# Nanobody binding to a Salmonella tetratricopeptide repeat protein

A tryptophan, flanked by tyrosines and a phenylalanine, marks a helical surface of the target, a tetratricopeptide repeat protein from Salmonella enterica. All structures and binding effects described here are inferred by computation, not observed in experiments.

Target sequence: NILGYFYLNGKRGIKRDLQKGVQWYELAAAQGNADALINLGEIYYSGTQAPLDYARAFEFFDRAAKMGKSRALNYLAWMYTNGQFVDTDCRKAAELFAQGRTSFADDPHFQVTCEKDRQARAEAVAMREK

Starting nanobody: QVQLVESGGGSVQAGGSLRLSCAASGSTSSINAMGWFRQAPGKEREGVAALISDTGATYYADSVKGRFTVSLDNAKNTVYLQMNSLKPEDTALYYCAAGLNGVPILYFPALVAYWGQGTQVTVSA

Structure prediction before any mutation:
Amino acid sequence: NILGYFYLNGKRGIKRDLQKGVQWYELAAAQGNADALINLGEIYYSGTQAPLDYARAFEFFDRAAKMGKSRALNYLAWMYTNGQFVDTDCRKAAELFAQGRTSFADDPHFQVTCEKDRQARAEAVAMREK
Amino acid sequence: QVQLVESGGGSVQAGGSLRLSCAASGSTSSINAMGWFRQAPGKEREGVAALISDTGATYYADSVKGRFTVSLDNAKNTVYLQMNSLKPEDTALYYCAAGLNGVPILYFPALVAYWGQGTQVTVSA
């Protein structure tokens, strides 16, 4: 895990090497290190150290969440809030934030986004019932 | 290739106000989140306030809610931190931070892509 950090950031005399950093994180993840899964998810979610890939980010965060990492739950909830890789699902996002022990449901962005989603769904249902 | 330059730090007595500025330059088109972190001597760096430019959403640490206001001037790529009712415990080196893809960097600090070098804020009792 720490070697992955050094390779990705070029610290302590180690040249920055994206592939080696990712390889070290994947090895740590295979040994049950859920923090390595979060780091991999962050790499693909941010798009700064590797090309942005929401599908891979989601998979890594989901694996970390299944290992009990609450930070991963917060990432998944954010992805459901914004419809990244998955369709927007504000109910699922709220459930995930609650499991992650964050009061993110009080977040202004979550509330604004989820009010818009609720209104759009209500309008769609109303149109179908005509 | 983004550079963040902070300004506006200084010394002030408790109860006073300061306004920090952070100008982003370089390849700024991908920046969608900007904010402020601080580090007091002997303590870990902590998030203070952040803003997502696409949505206008703002985020604050509990310790500064109601006293600090973050805002953004999109035309200048400059984020501001208005700090009111300052307390000695607000004394710290304040860092500007920028993130990509509209992430709320206060919630996900590992996703900060660019850091400034910091500006000192000192609040006297």
């Amino acid at each position: 895990n720490i070697l992955g950090y050094f390779y990705l950031n070029g610290k302590r005399g180690i040249k920055r090497d994206l592939q080696k950093g990712v390889q070290w994180y994947e090895l740590a993840a295979a040994q049950g290190n859920a923090d390595a899964l979060i780091n991999l998810g962050e790499i693909y979610y941010s798009g700064t150290q590797a090309p942005l890939d929401y599908a891979r980010a989601f998979e890594f965060f989901d694996r970390a969440a299944k290992m009990g990492k609450s930070r991963a739950l917060n990432y998944l909830a954010w992805m459901y809030t914004n419809g990244q890789f998955v369709d927007t699902d504000c109910r699922k996002a709220a459930e995930l934030f609650a499991q992650g022990r964050t009061s993110f449901a009080d977040d202004p962005h979550f509330q604004v986004t989820c009010e818009k989603d609720r209104q759009a769904r209500a309008e769609a249902v109303a149109m179908r019932e005509k | 290739q983004v550079q963040l330059v902070e300004s506006g730090g200084g010394s002030v007595q408790a109860g006073g106000s300061l306004r920090l500025s952070c100008a982003a330059s370089g390849s700024t088109s991908s920046i969608n989140a900007m904010g402020w972190f601080r580090q007091a001597p002997g303590k870990e760096r902590e998030g203070v306030a952040a803003l997502i430019s696409d949505t206008g959403a703002t985020y604050y640490a509990d310790s500064v809610k109601g006293r600090f206001t973050v805002s953004l001037d999109n035309a200048k790529n400059t984020v501001y931190l208005q700090m009111n009712s300052l307390k000695p415990e607000d004394t710290a080196l304040y860092y500007c931070a920028a993130g990509l893809n509209g992430v709320p960097i206060l919630y996900f600090p590992a996703l900060v892509a660019y850091w400034g070098q910091g500006t000192q804020v000192t609040v006297s009792a």

Numbering is sequential along each chain and follows no antibody scheme. Each candidate is made from, and compared with, the parent sequence, meaning the best design so far. Edits always name binder residues.

## CDR2, CDR3 and the aromatic surface

The first candidate combines Y59H in CDR2 with F108Y in CDR3. The starting nanobody cannot be placed reliably on the target, so neither old residue has assignable contacts. The binder with Y59H/F108Y should bind less avidly than the parent sequence. Its placement is also uncertain, leaving no structural explanation, and the pair is dropped.

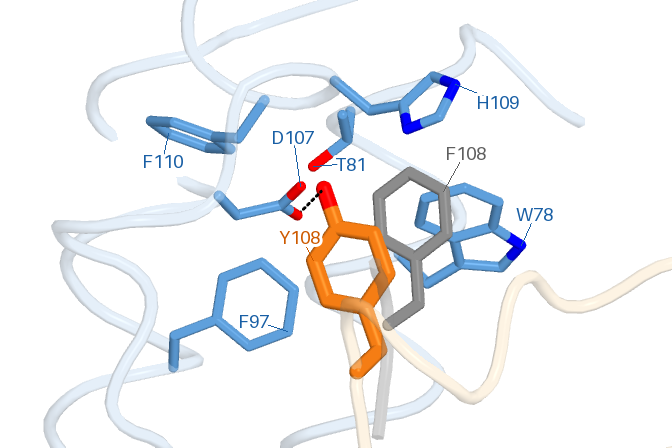
F108Y near target W78, F97 and H109, with the old binder laid onto the new pose, the old side chain in gray, the new one in orange and target residues in blue. Each close-up shows one of several predicted models, with close polar atoms joined by dashes; the discussion ignores those that don't recur across predictions.

I52V/P104M shortens a CDR2 side chain and replaces a CDR3 proline, both without known partners at this stage. The predicted effect is unfavorable for binding. No dependable pose emerges to show which edit is responsible, and neither is kept.

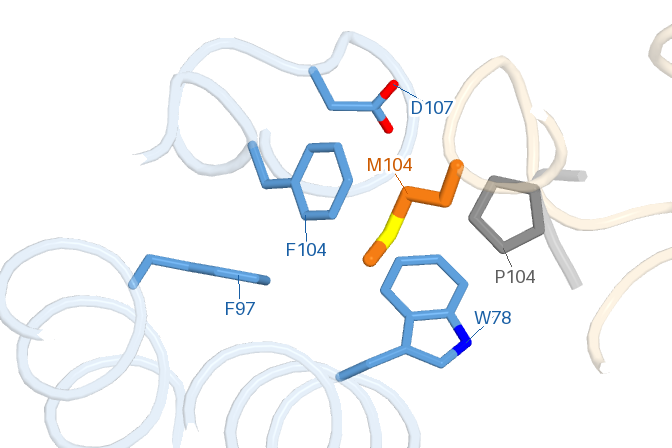
P104M beside target W78, F97, F104 and D107.

Y107W enlarges a CDR3 aromatic residue whose contacts are likewise undefined. With this edit, the modelled binder appears to bind about as tightly. Its position on the target remains unresolved, and the starting nanobody stays the parent sequence.

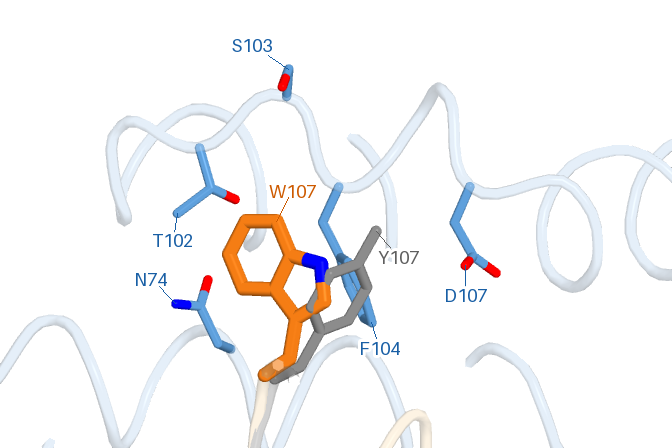
Y107W near target N74, F104 and D107.

F108D exchanges a CDR3 phenylalanine, with no assignable contacts, for a small acid. This binder should bind more avidly than the parent sequence, and the edit is carried forward. A credible pose now appears, with binder D108 hydrogen-bonded to target Y75. That bond may help locate the loop, although it leaves the carboxylate near the negative charge of target E42.

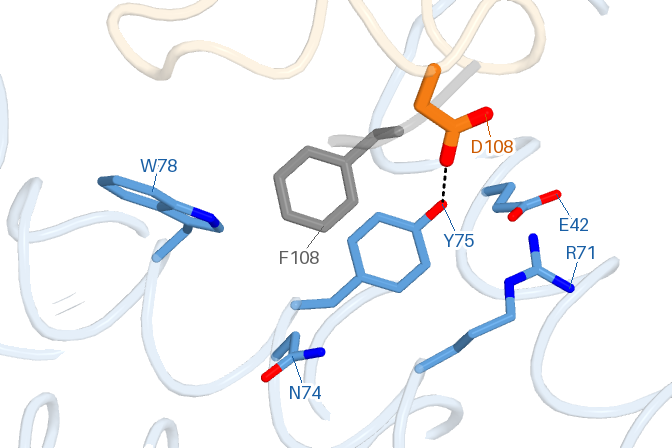
F108D among target E42, R71, N74, Y75 and W78.

D108Y puts tyrosine in place of the aspartate that bonds to target Y75 and lies near E42. The computed effect is strongly favorable for binding, and this candidate becomes the parent sequence. Binder Y108 rests against target N74, Y75, W78 and F104 and hydrogen-bonds to W78, while binder Y59 loses a bond to the target H109 backbone. Tyrosine probably suits the site because it removes the repulsion and fills an aromatic hollow while remaining able to hydrogen-bond.

This design differs from the first candidate only at position 59, which points to Y59H as the liability in that pair.

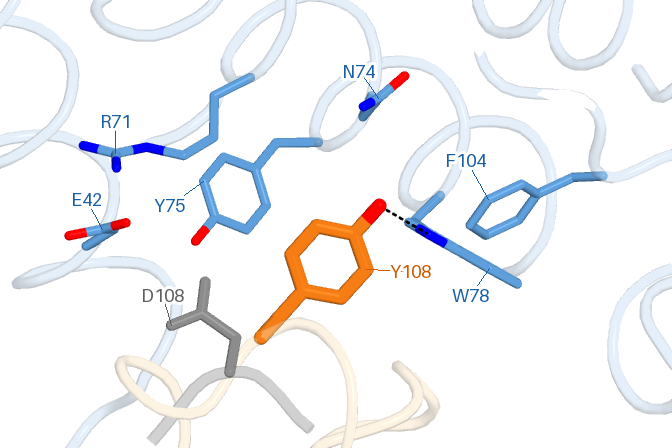
D108Y among target E42, N74, Y75, W78 and F104.

## Around target D107 and E42

A57N/Y107N replaces a CDR2 alanine lying against target P108 and H109, and a CDR3 tyrosine that grazes target F104. With these edits, the binder is predicted to bind far less tightly, and both are discarded. The model no longer settles on a reliable pose. Asparagine might crowd position 57 or remove useful aromatic bulk at 107, but the effects cannot be separated.

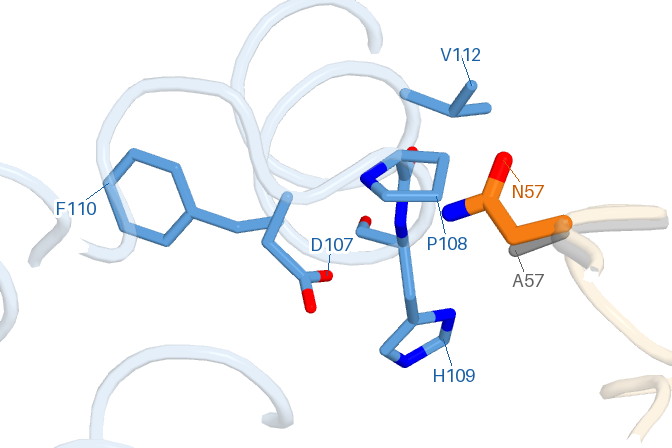
A57N near target P108, H109 and V112, with the variant laid onto the earlier design's pose.

A110R puts a long cation where a CDR3 alanine only brushes target E42, S46 and Y75. The binder should bind about as avidly as the parent sequence, which is retained. Binder R110 lies against target E42 in a salt bridge and hydrogen-bonds to target N39, while the binder N101 backbone gains bonds to target N82 and Q84. Repulsion from nearby target R71, and the cost of stripping water from charged groups, may cancel these gains.

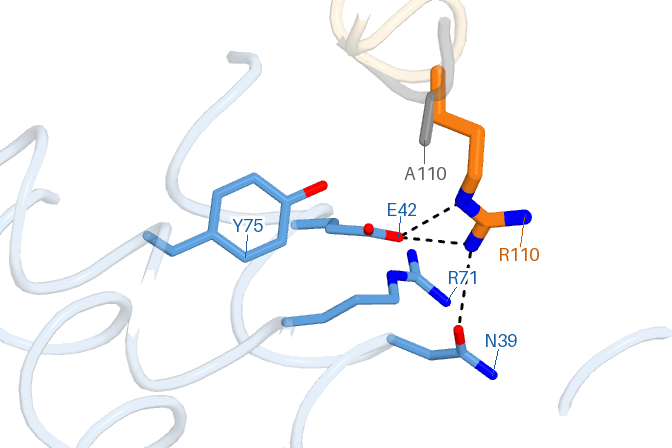
A110R with target N39, E42, R71 and Y75.

A110S adds a hydroxyl to the same alanine at the fringe of target E42, S46 and Y75. The expected effect is neutral for binding, so alanine stays. Serine makes the same glancing contacts, suggesting that this position is tolerant and contributes little.

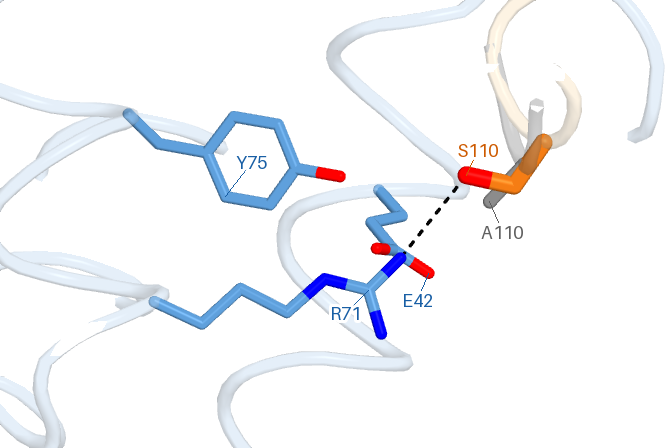
A110S beside target E42, R71 and Y75.

Y59R replaces the CDR2 tyrosine that hydrogen-bonds to target D107 and leans on D107 and P108. With arginine, the modelled binder appears to bind much less tightly, and the edit is rejected. Binder R59 forms a salt bridge with target D107 but loses the packing. An exposed ion pair is probably a poor substitute for a flat ring seated against proline.

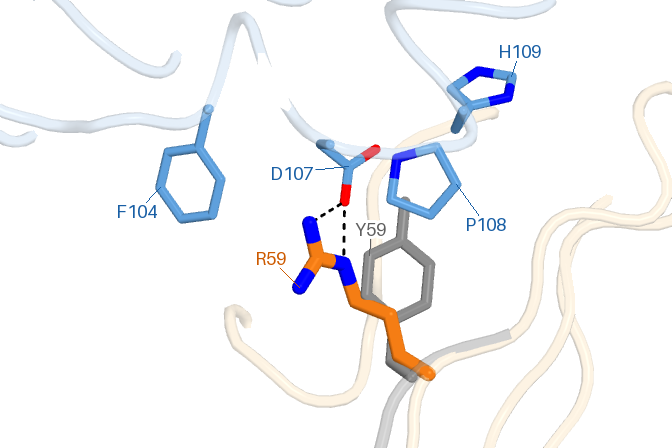
Y59R near target F104, D107, P108 and H109.

## From target Y45 to H109

N101K changes a CDR3 asparagine that sits against target Y45 and hydrogen-bonds to its backbone. The binder with lysine should bind less avidly than the parent sequence, so asparagine is kept. Binder K101 touches target Y45 and S46 and bonds to Y54, but the backbone bond disappears and binder L111 loses contact with target S46. The short amide likely fits a geometry that the longer lysine disturbs.

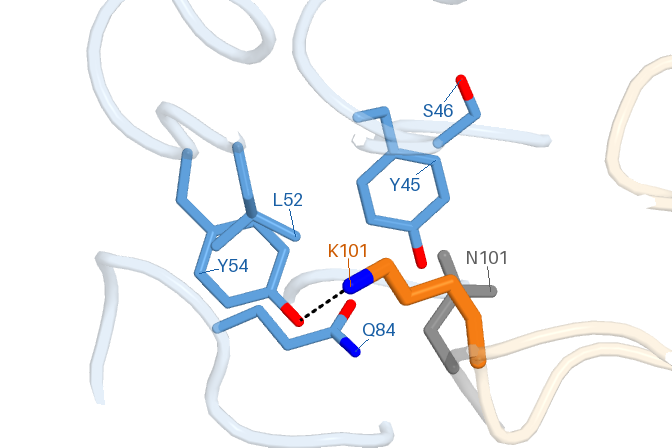
N101K among target Y45, S46, Y54 and Q84.

V103L lengthens a CDR3 valine nestled against target Y45 and W78. The predicted effect is unfavorable for binding, and valine remains. Leucine keeps both partners and adds target Y75, while the binder N101 backbone gains a bond to target Q84, so the contacts do not explain the loss. Valine's branching next to the backbone may help hold the loop's shape.

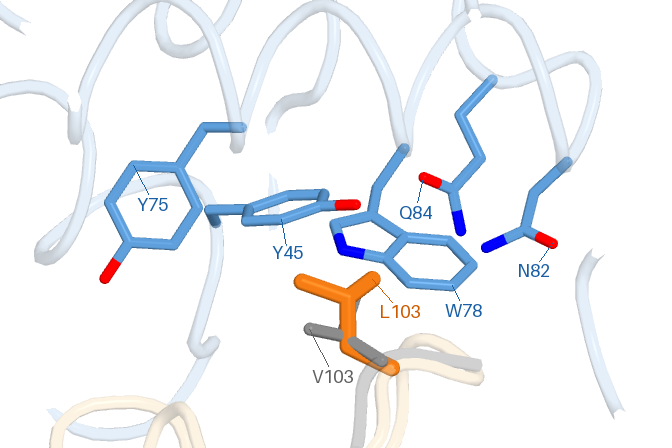
V103L beside target Y45, Y75 and W78.

G102K/A113R alters two CDR3 residues: a glycine whose backbone bonds to target N82 and H109, and an alanine touching target T48. With the pair, the binder is predicted to bind more tightly, and both edits enter the parent sequence. Binder K102 preserves the backbone bonds and lies along target H109. Binder R113 keeps the T48 contact and bonds to the target G47 backbone, and binder N101 gains bonds to target Y54 and Q84. The longer side chains plausibly extend the interface without disrupting it, though neither edit can be credited alone.

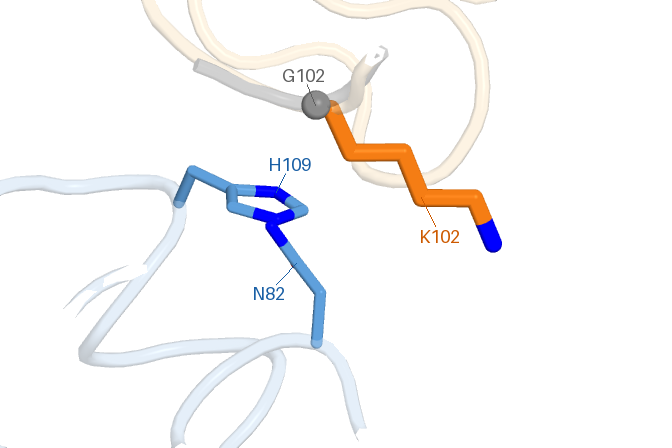
G102K with target N82 and H109.

Y59W enlarges the tyrosine that bonds to target D107 and rests on D107 and P108. This binder should bind less avidly than the parent sequence and is set aside. Tryptophan keeps the D107 interactions but trades target P108 for H109. Binder K102 loses its backbone bond to target H109, and binder V103 and L111 part from target Y45 and S46, respectively. The larger ring seems to shift the fit of CDR3 from a distance.

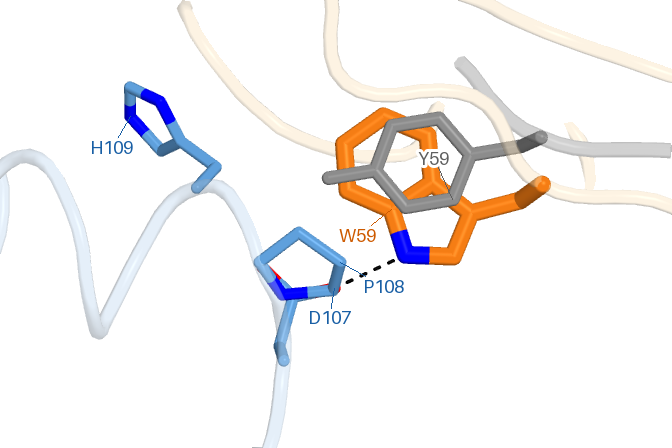
Y59W beside target D107, P108 and H109.

K102Q removes the charge from the lysine that lies along target H109 and bonds through its backbone to N82 and H109. The computed effect is neutral for binding, so lysine stays. Glutamine retains these contacts and adds a hydrogen bond to target Q84, suggesting that a positive charge is not required here.

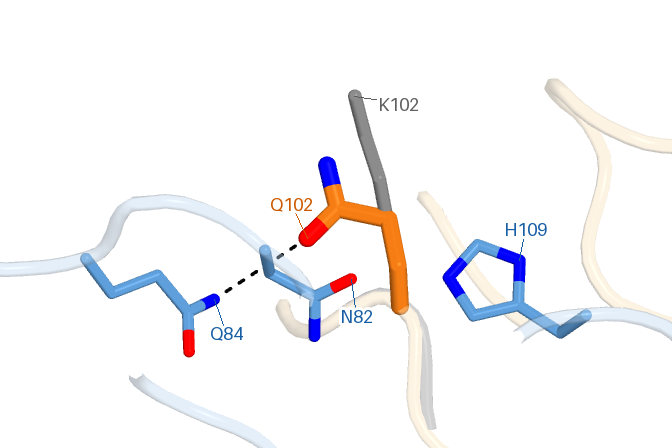
K102Q near target N82, Q84 and H109.

V103I adds a carbon to the valine touching target Y45 and W78. With isoleucine, the modelled binder appears to bind about as tightly, and the parent sequence is unchanged. Binder I103 keeps target W78 and exchanges Y45 for Y75. Isoleucine shares valine's beta branching and leucine does not, which supports the idea that shape matters more than size here.

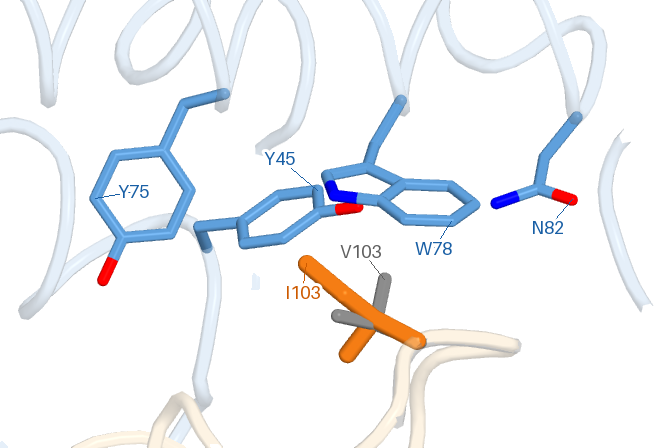
V103I among target Y45, Y75, W78 and N82.

## The interface as a whole

The best design carries G102K/F108Y/A113R relative to the start. It is predicted to bind far more strongly, with a confidently modelled interface.

Final sequence: QVQLVESGGGSVQAGGSLRLSCAASGSTSSINAMGWFRQAPGKEREGVAALISDTGATYYADSVKGRFTVSLDNAKNTVYLQMNSLKPEDTALYYCAAGLNKVPILYYPALVRYWGQGTQVTVSA

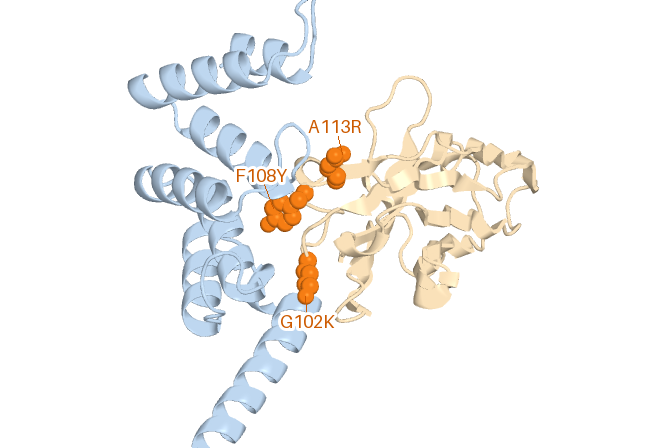
The final complex, with the target in pale blue, the binder in pale orange and side chains that differ from the start as orange spheres.

The predictions favor a CDR3 that covers the target's aromatic surface of Y45, Y75, W78 and F104. Tyrosine at binder position 108 gives the clearest gain, and binder V103, P104, Y107 and L111 complete the packing. Position 103 does best with a beta-branched residue, and position 101 prefers asparagine's short amide to lysine. Long polar side chains at binder 102 and 113 are favored as a pair, with no apparent need for charge at 102.

In CDR2, binder I52, T55 and A57 gather around target H109, while binder Y59 sits on target D107 and P108. The predictions argue against histidine, arginine or tryptophan at binder 59, leucine at 103, and asparagines at 57 and 107 together. Neither added salt bridge improves predicted binding, so on this target the models favor preserving the aromatic fit and backbone hydrogen bonds over adding charge pairs.